How can a small protein grip a surface where greasy side chains lie among charged ones? This site, on a class II aldolase/adducin family protein from the Terrabacteria group, combines an N-terminal loop with helices that expose leucine, alanine and valine beside glutamate and arginine. A binder has to cover the nonpolar patches while leaving the polar groups a partner or access to water.

Target sequence: MTTDLPLDVETALRAEMVLCGRLLYERGLVVAGDGNLSARLPDDTILITPAGLAKGMLTVDDLLVIDLDGRLVRGAPGRQPSSERYLHLFVYRHRPDIMACIHAHPPTAVGATLAGVSLAEPLLPEALIALGPIPTAPYALTGTTEMGAAIEPFVADHEAILLAYHGAVTYGTTLLQAFHRMEQIEHCARTLLAAHLFGGARPLPPERLAELQEVRRAFRAAGRI

Starting minibinder, 63 residues: MTSKEEILERAQEYFKDMGISDEEIEELLEEFFEEYNLPDDVDEDDLHKIKIYFLYYILMKYQ

Here is the predicted structure of the unmutated complex.
Amino acid sequence: MTTDLPLDVETALRAEMVLCGRLLYERGLVVAGDGNLSARLPDDTILITPAGLAKGMLTVDDLLVIDLDGRLVRGAPGRQPSSERYLHLFVYRHRPDIMACIHAHPPTAVGATLAGVSLAEPLLPEALIALGPIPTAPYALTGTTEMGAAIEPFVADHEAILLAYHGAVTYGTTLLQAFHRMEQIEHCARTLLAAHLFGGARPLPPERLAELQEVRRAFRAAGRI
Amino acid sequence: MTSKEEILERAQEYFKDMGISDEEIEELLEEFFEEYNLPDDVDEDDLHKIKIYFLYYILMKYQ
């Protein structure tokens, strides 16, 4: 196929990361300079957002490339990679199948963590199928190795994790998949908030939950992962 | 459904509630395909990238 569209992996990932940053901003999942996105490049370096820039206003040239030790490899002079890059690197080191990672601050979901409300209960069939239970990692000091240690119990079996008092991390085989998982966390939290306002949530019968777990297992087995 | 139709539906979903009408997205799709010399059915291996580029194209026109 001949086309004028640039189809190389890095150029496409840069466009996708800018798109996902804008979508996060438009959905109210990041504000000001918070949040960060990353993706694996073919040479095992990591494309990542800079510190201190609004993720809804990035250009493709604002993005940086780091190695798996978090050292800057390429990028515009004077820009620094995200201060939270070590959370992303922890995910990549523990999940070789993951190609993209997003950290954001979904407000209803974070609010649930502040209130001690769990999103791990199997109450929403679509969330259970798409994400499974959403675990909450304990509080960790941001920008330290504590963030990796906090998610370690969950990283092997989950792709959507709440970070108590802080935010969430999602990851997947594409940036859009990680973004979808982030918006699903927030949607689940909003739905649960509504259920609590109506007097609380009632779980499905156990046999229906078992059916949903089988559907999730089948969907995961049929997908690329 | 053709690749072009699939790309259109995806874009209309992502830009819902962002002040861009479904009709405007459809017009942008025709412009995008013409500007980049894209066939109505694209290679399956390129489909994901082309979807992303169209979403990015819309973003650049309406930021």

All structures and effects described here come from computation, and none from experiment.

## Variant 1: position 48

Is tyrosine in place of the binder's His48 a gain or a loss for binding?

Prediction: Seemingly a gain. Histidine, on the binder's third helix, only rests against the target's Thr174. Tyrosine packs against both Thr174 and Glu16 and hydrogen-bonds to each, suggesting that its longer reach and hydroxyl suit this polar spot. Binder Asp46 loses contact with target Met1, but the edit is carried forward.

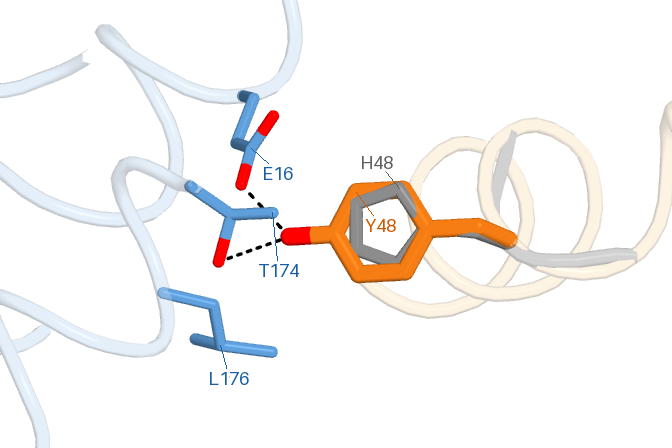
Tyrosine (orange) in place of His48 (gray), with target Glu16, Thr174 and Leu176 in blue. Only one of the repeated predictions is pictured each time, with dashes for its possible hydrogen bonds; only those that persist from model to model count as bonds in the text.

## Variant 2: position 14

Is phenylalanine in place of Tyr14 a neutral change as far as binding goes?

Prediction: Yes, about neutral. This first-helix ring still touches target Leu23 and Leu176, but gives up its contacts with His180 and its backbone hydrogen bond to Arg27. Binder Met18 also leaves target Glu26. These losses appear to cost little overall, and the best design so far keeps tyrosine.

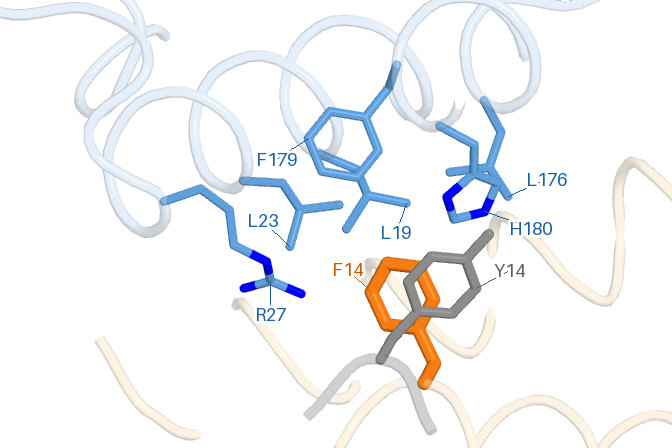
Phenylalanine in place of Tyr14, with target Leu23, Arg27, Leu176 and His180.

## Variant 3: position 37

What verdict would you give arginine in place of Asn37 for binding the target?

Prediction: Neutral; binding is roughly flat. This loop residue trades a hydrogen bond to target Asp4 for a salt bridge with it. Pairing charges means partly stripping them of water, which may cancel the benefit. Asparagine stays.

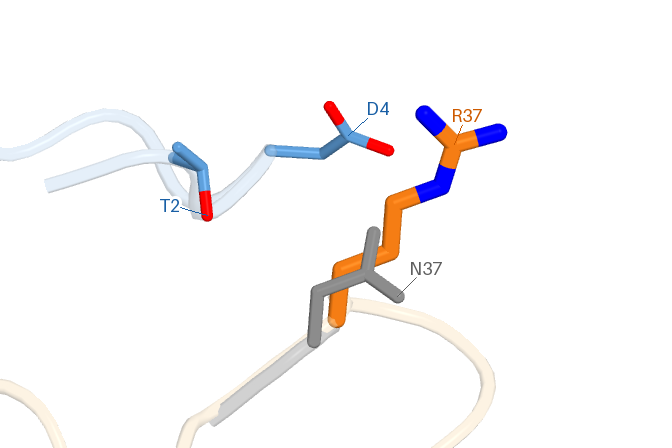
Arginine in place of Asn37, with target Thr2 and Asp4.

## Variant 4: position 50

What happens to binding with valine in place of Ile50?

Prediction: It likely goes up. Both side chains lean on target Leu5 from the third helix. The difference lies elsewhere: binder Leu38 and Asp43 now touch target Met1, and Asp43 hydrogen-bonds to its backbone. The smaller valine may let the binder's loop settle against the target's N-terminus. The edit is kept.

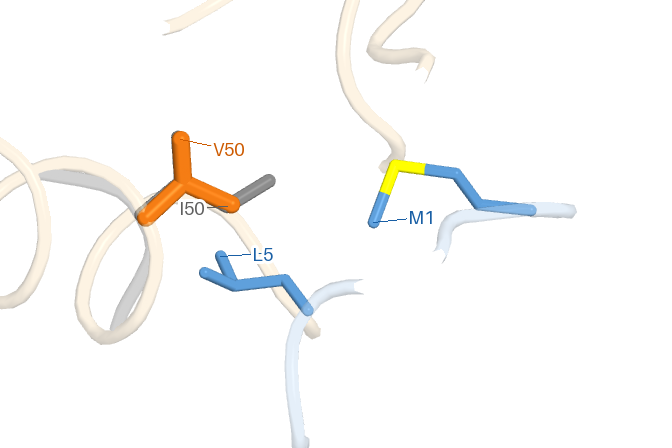
Valine in place of Ile50, with target Met1 and Leu5.

## Variant 5: position 53

Does binding get worse or better with phenylalanine in place of Tyr53?

Prediction: Most likely neither. This third-helix ring still nestles among target Leu5, Pro6, Thr11, Ala12 and Ala15, though the hydrogen bonds to the backbone of Pro6 and Ala12 disappear. Binder Tyr48 picks up a contact with target Leu176. Ring packing seems to matter more here than the hydroxyl. Tyrosine is retained.

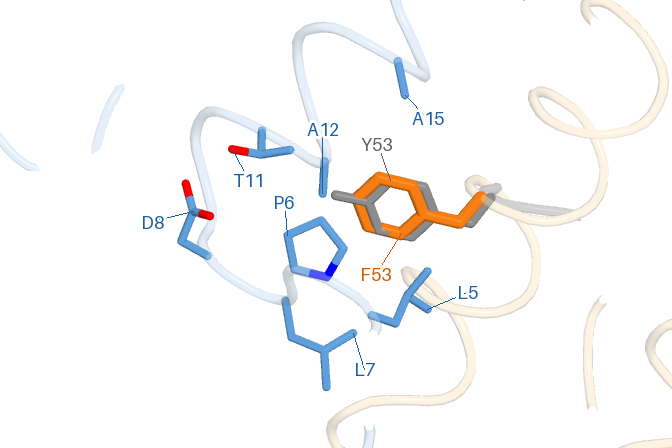
Phenylalanine in place of Tyr53, with target Leu5, Pro6, Thr11, Ala12 and Ala15.

## Variant 6: position 37

In your view, is histidine in place of Asn37 a gain or a loss for binding?

Prediction: Seemingly neither; a wash. Histidine hydrogen-bonds to target Asp4 as asparagine does, so the two appear interchangeable. Elsewhere, binder Tyr48 reaches target Leu176, while binder Leu38 and Asp43 let go of target Met1. The best design so far is unchanged.

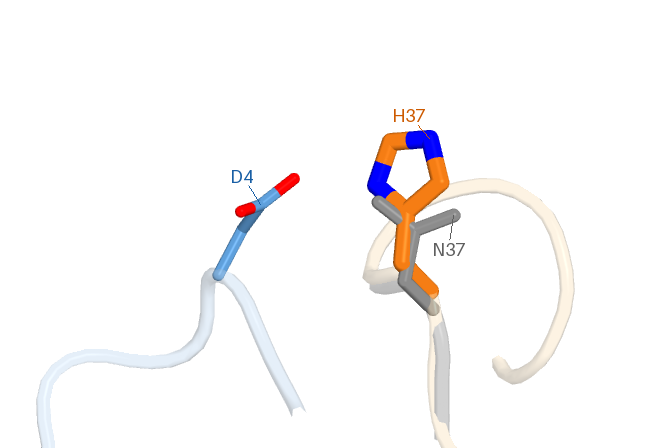
Histidine in place of Asn37, with target Asp4.

## Variant 7: position 53

Is tryptophan in place of Tyr53 neutral for binding?

Prediction: Yes, essentially neutral. The larger ring covers the same target residues and keeps a hydrogen bond to the backbone of Pro6, losing the one to Ala12. Binder Ile52 slips off target Ala15. The spot seems to accept aromatic rings of differing size, and tyrosine stays.

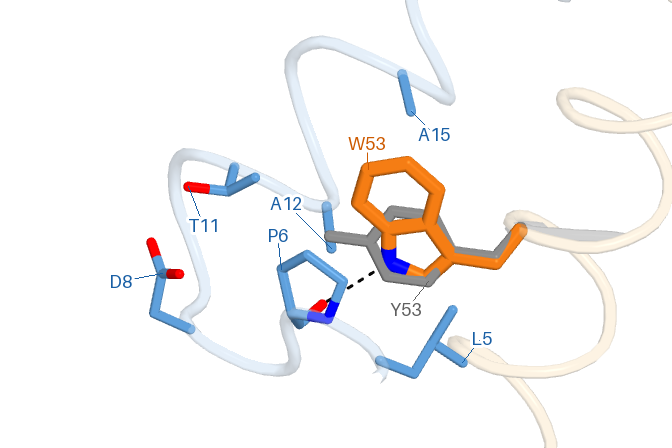
Tryptophan in place of Tyr53, with target Leu5, Pro6, Thr11, Ala12 and Ala15.

## Variant 8: position 48

What is the verdict on histidine in place of Tyr48?

Prediction: Unfavourable; binding goes down sharply. Histidine manages a hydrogen bond to target Glu16 this time and still touches Thr174, but the packing against Glu16 and the hydrogen bond to Thr174 are gone. Binder Tyr14 also loses its backbone bond to target Arg27. The reversal suggests that engaging both Glu16 and Thr174 fully is what counts. Tyrosine remains.

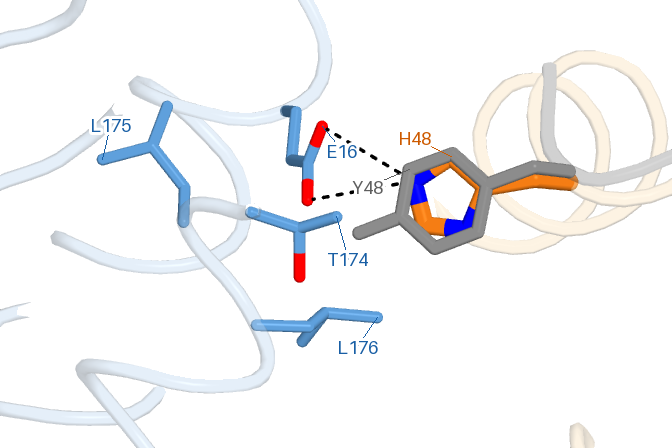
Histidine in place of Tyr48, with target Glu16, Thr174, Leu175 and Leu176.

## Variant 9: position 49

What happens to binding with proline in place of Lys49?

Prediction: It likely goes down a long way. Lysine lies against target Leu7 and Ala12 and hydrogen-bonds to the backbone of Leu7. With proline, the binder cannot be placed reliably on the target, so its contacts are unknown. Proline lacks lysine's reach and amino group, and may also distort the third helix. The edit is dropped.

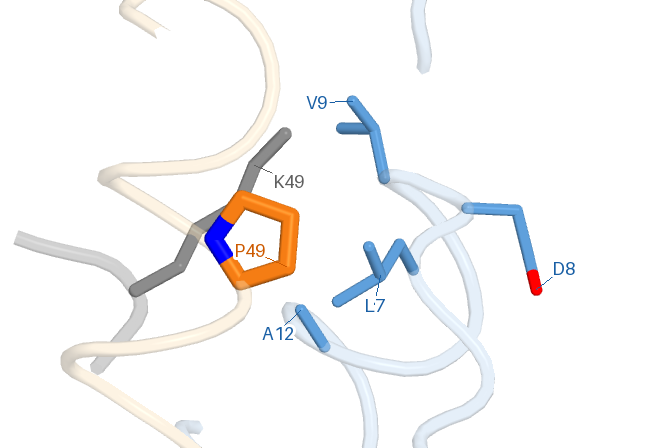
Proline in place of Lys49, with target Leu7, Asp8, Val9 and Ala12.

## Variant 10: position 59

Can you tell me whether binding gets worse or better with alanine in place of Leu59?

Prediction: Most likely neither. Leucine, late in the third helix, touches target Leu19 and Arg22. Alanine gives up that packing, while its backbone hydrogen-bonds to Arg22. Either the new bond compensates or bulk matters little here. Leucine is retained.

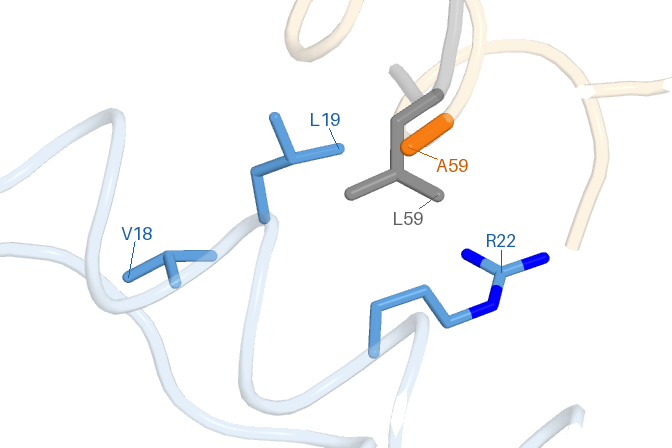
Alanine in place of Leu59, with target Val18, Leu19 and Arg22.

## Variant 11: position 52

Would you call arginine in place of Ile52 a gain or a loss for binding?

Prediction: Seemingly a large loss. Isoleucine sits on the third helix against target Ala15 and Glu16, whereas the arginine variant yields no trustworthy bound arrangement. Although Glu16 offers an opposite charge, a long, charged side chain probably fits poorly where the helices meet. Isoleucine stays.

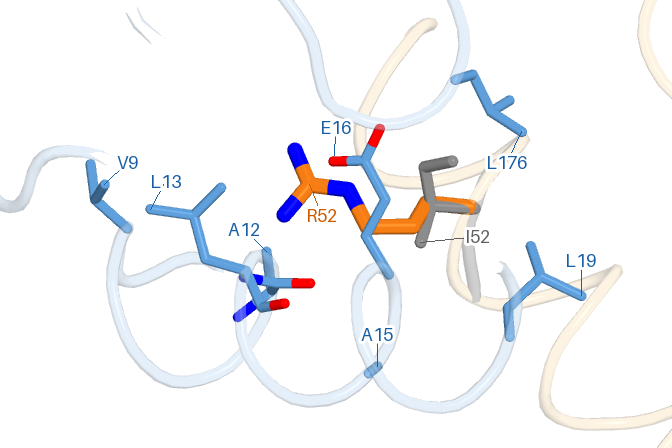
Arginine in place of Ile52, overlaid on the earlier design's pose, with target Ala12, Ala15, Glu16, Leu19 and Leu176.

## Variant 12: position 32

Is arginine in place of Phe32 a neutral change for binding?

Prediction: No, it's strongly detrimental. Phenylalanine reaches from the second helix to target Leu5, and with arginine the binder's position becomes uncertain. Binder Tyr36, Val50 and Tyr53 also gather around that leucine, so a charge plausibly disrupts a nonpolar cluster. The edit is not kept.

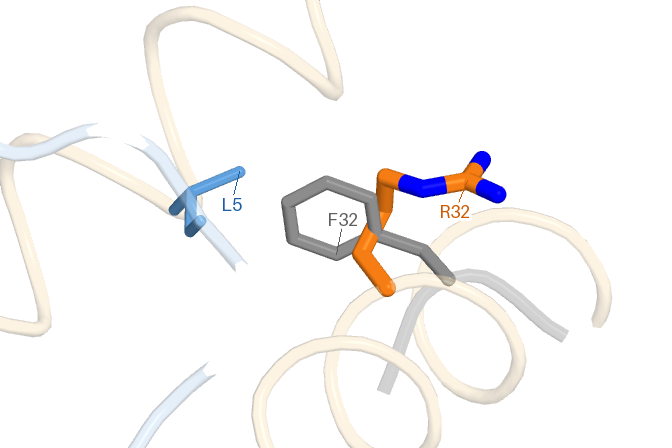
Arginine in place of Phe32, overlaid on the earlier design's pose, with target Leu5.

## Variant 13: position 46

What verdict would you give isoleucine in place of Asp46?

Prediction: Favourable; binding goes up. In the best design so far, this loop aspartate touches only target Met1. Isoleucine reaches both Met1 and Leu7, and a hydrocarbon side chain probably suits these greasy neighbours better than a carboxylate does. Binder Leu38 parts from target Met1, but the edit is carried forward.

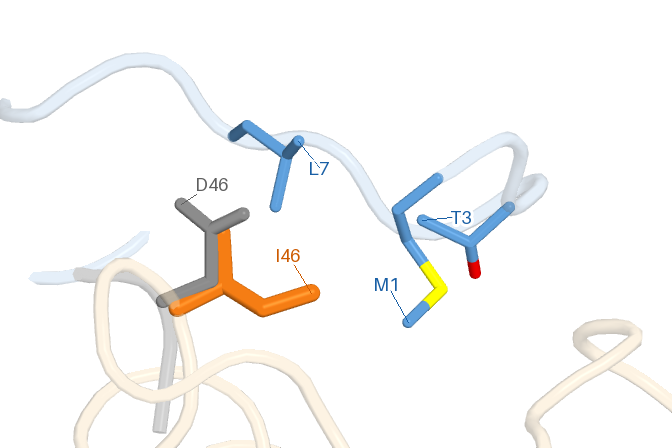
Isoleucine in place of Asp46, with target Met1, Thr3 and Leu7.

## Variant 14: position 14

What happens to binding with leucine in place of Tyr14?

Prediction: It likely goes up. Leucine keeps the contact with target Leu23 and the backbone hydrogen bond to Arg27, but no longer meets Leu176 or His180. Binder Met18 gains target Leu23, and binder Ile52 loses target Leu176. A better fit around Leu23 might distinguish leucine from both aromatic rings, though the contacts do not fully explain the gain. Leucine is kept.

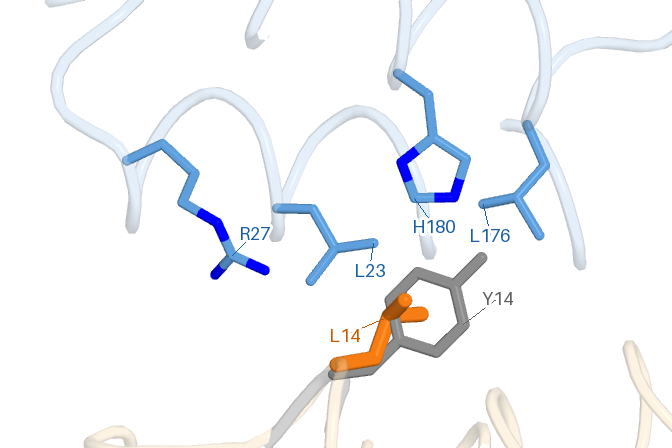
Leucine in place of Tyr14, with target Leu23, Arg27, Leu176 and His180.

## Variant 15: position 56

Does binding get worse or better with phenylalanine in place of Tyr56?

Prediction: Worse, most likely. Both rings extend from the third helix onto target Ala15, Val18 and Val60. The hydroxyl seems to contribute something, but the unchanged contacts do not reveal what. Tyrosine remains.

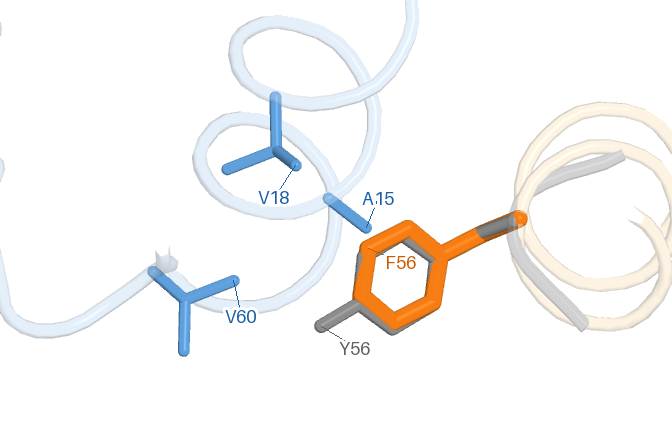
Phenylalanine in place of Tyr56, with target Ala15, Val18 and Val60.

## Variant 16: position 10

Is glutamate in place of Arg10 a gain or a loss for binding, in your view?

Prediction: Seemingly a gain. Arginine, on the first helix, has no lasting contact with the target, and glutamate only grazes its Leu176 and His180. So light a touch hardly explains the result, although a negative charge may be more welcome near the target's His180 and Arg27. The edit is kept.

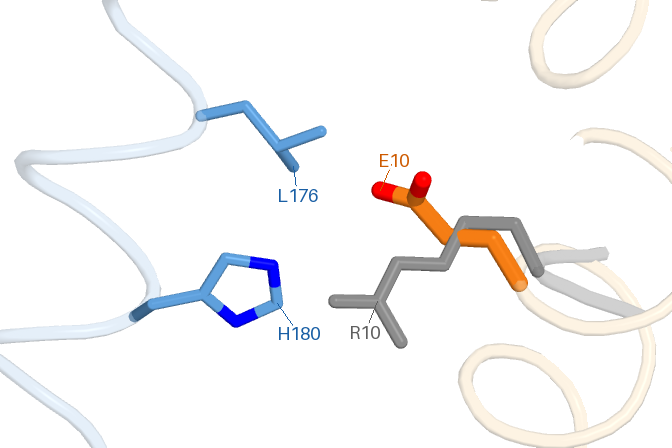
Glutamate in place of Arg10, with target Leu176 and His180.

## The resulting design

Which design ranks best overall?

It is variant 16, which differs from the start by Glu10, Leu14, Ile46, Tyr48 and Val50. It is predicted to bind far better than the starting design, and its interface is modelled with confidence.

Final sequence: MTSKEEILEEAQELFKDMGISDEEIEELLEEFFEEYNLPDDVDEDILYKVKIYFLYYILMKYQ

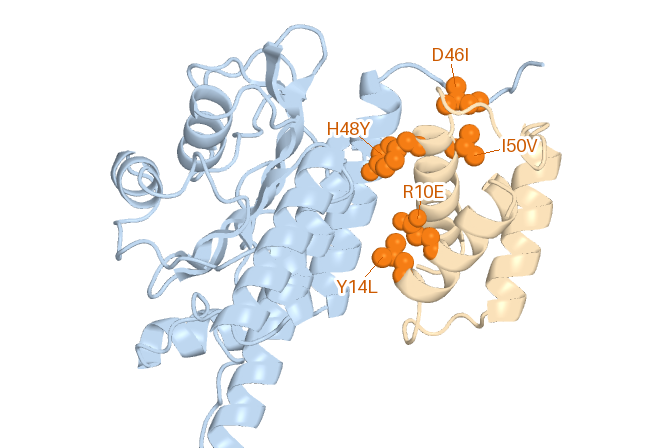
The final complex, with the target in pale blue, the binder in pale orange and the side chains that differ from the start as orange spheres.

## What does this target want from a binder?

The predictions favour an interface carried by the binder's third helix. They prefer tyrosine at 48 to engage target Glu16 and Thr174, lysine at 49 beside target Leu7, nonpolar isoleucine at 52 against target Ala15 and Glu16, and tyrosine at 56 over target Ala15, Val18 and Val60. At 53, tyrosine, phenylalanine and tryptophan serve about equally.

Around the target's N-terminal loop they favour nonpolar side chains: phenylalanine at 32 and a compact valine at 50 against Leu5, and isoleucine at 46 against Leu7. On the first helix they prefer leucine at 14, beside target Leu23, and glutamate over arginine at 10. Position 37 tolerates each polar side chain tried, and 59 accepts alanine.

The computed results argue most strongly against arginine at 32 or 52, proline at 49 and histidine at 48, and also against removing the hydroxyl at 56. They do not reward every added salt bridge or penalise every lost hydrogen bond, so each side chain is best judged by how it fits its own patch of the target.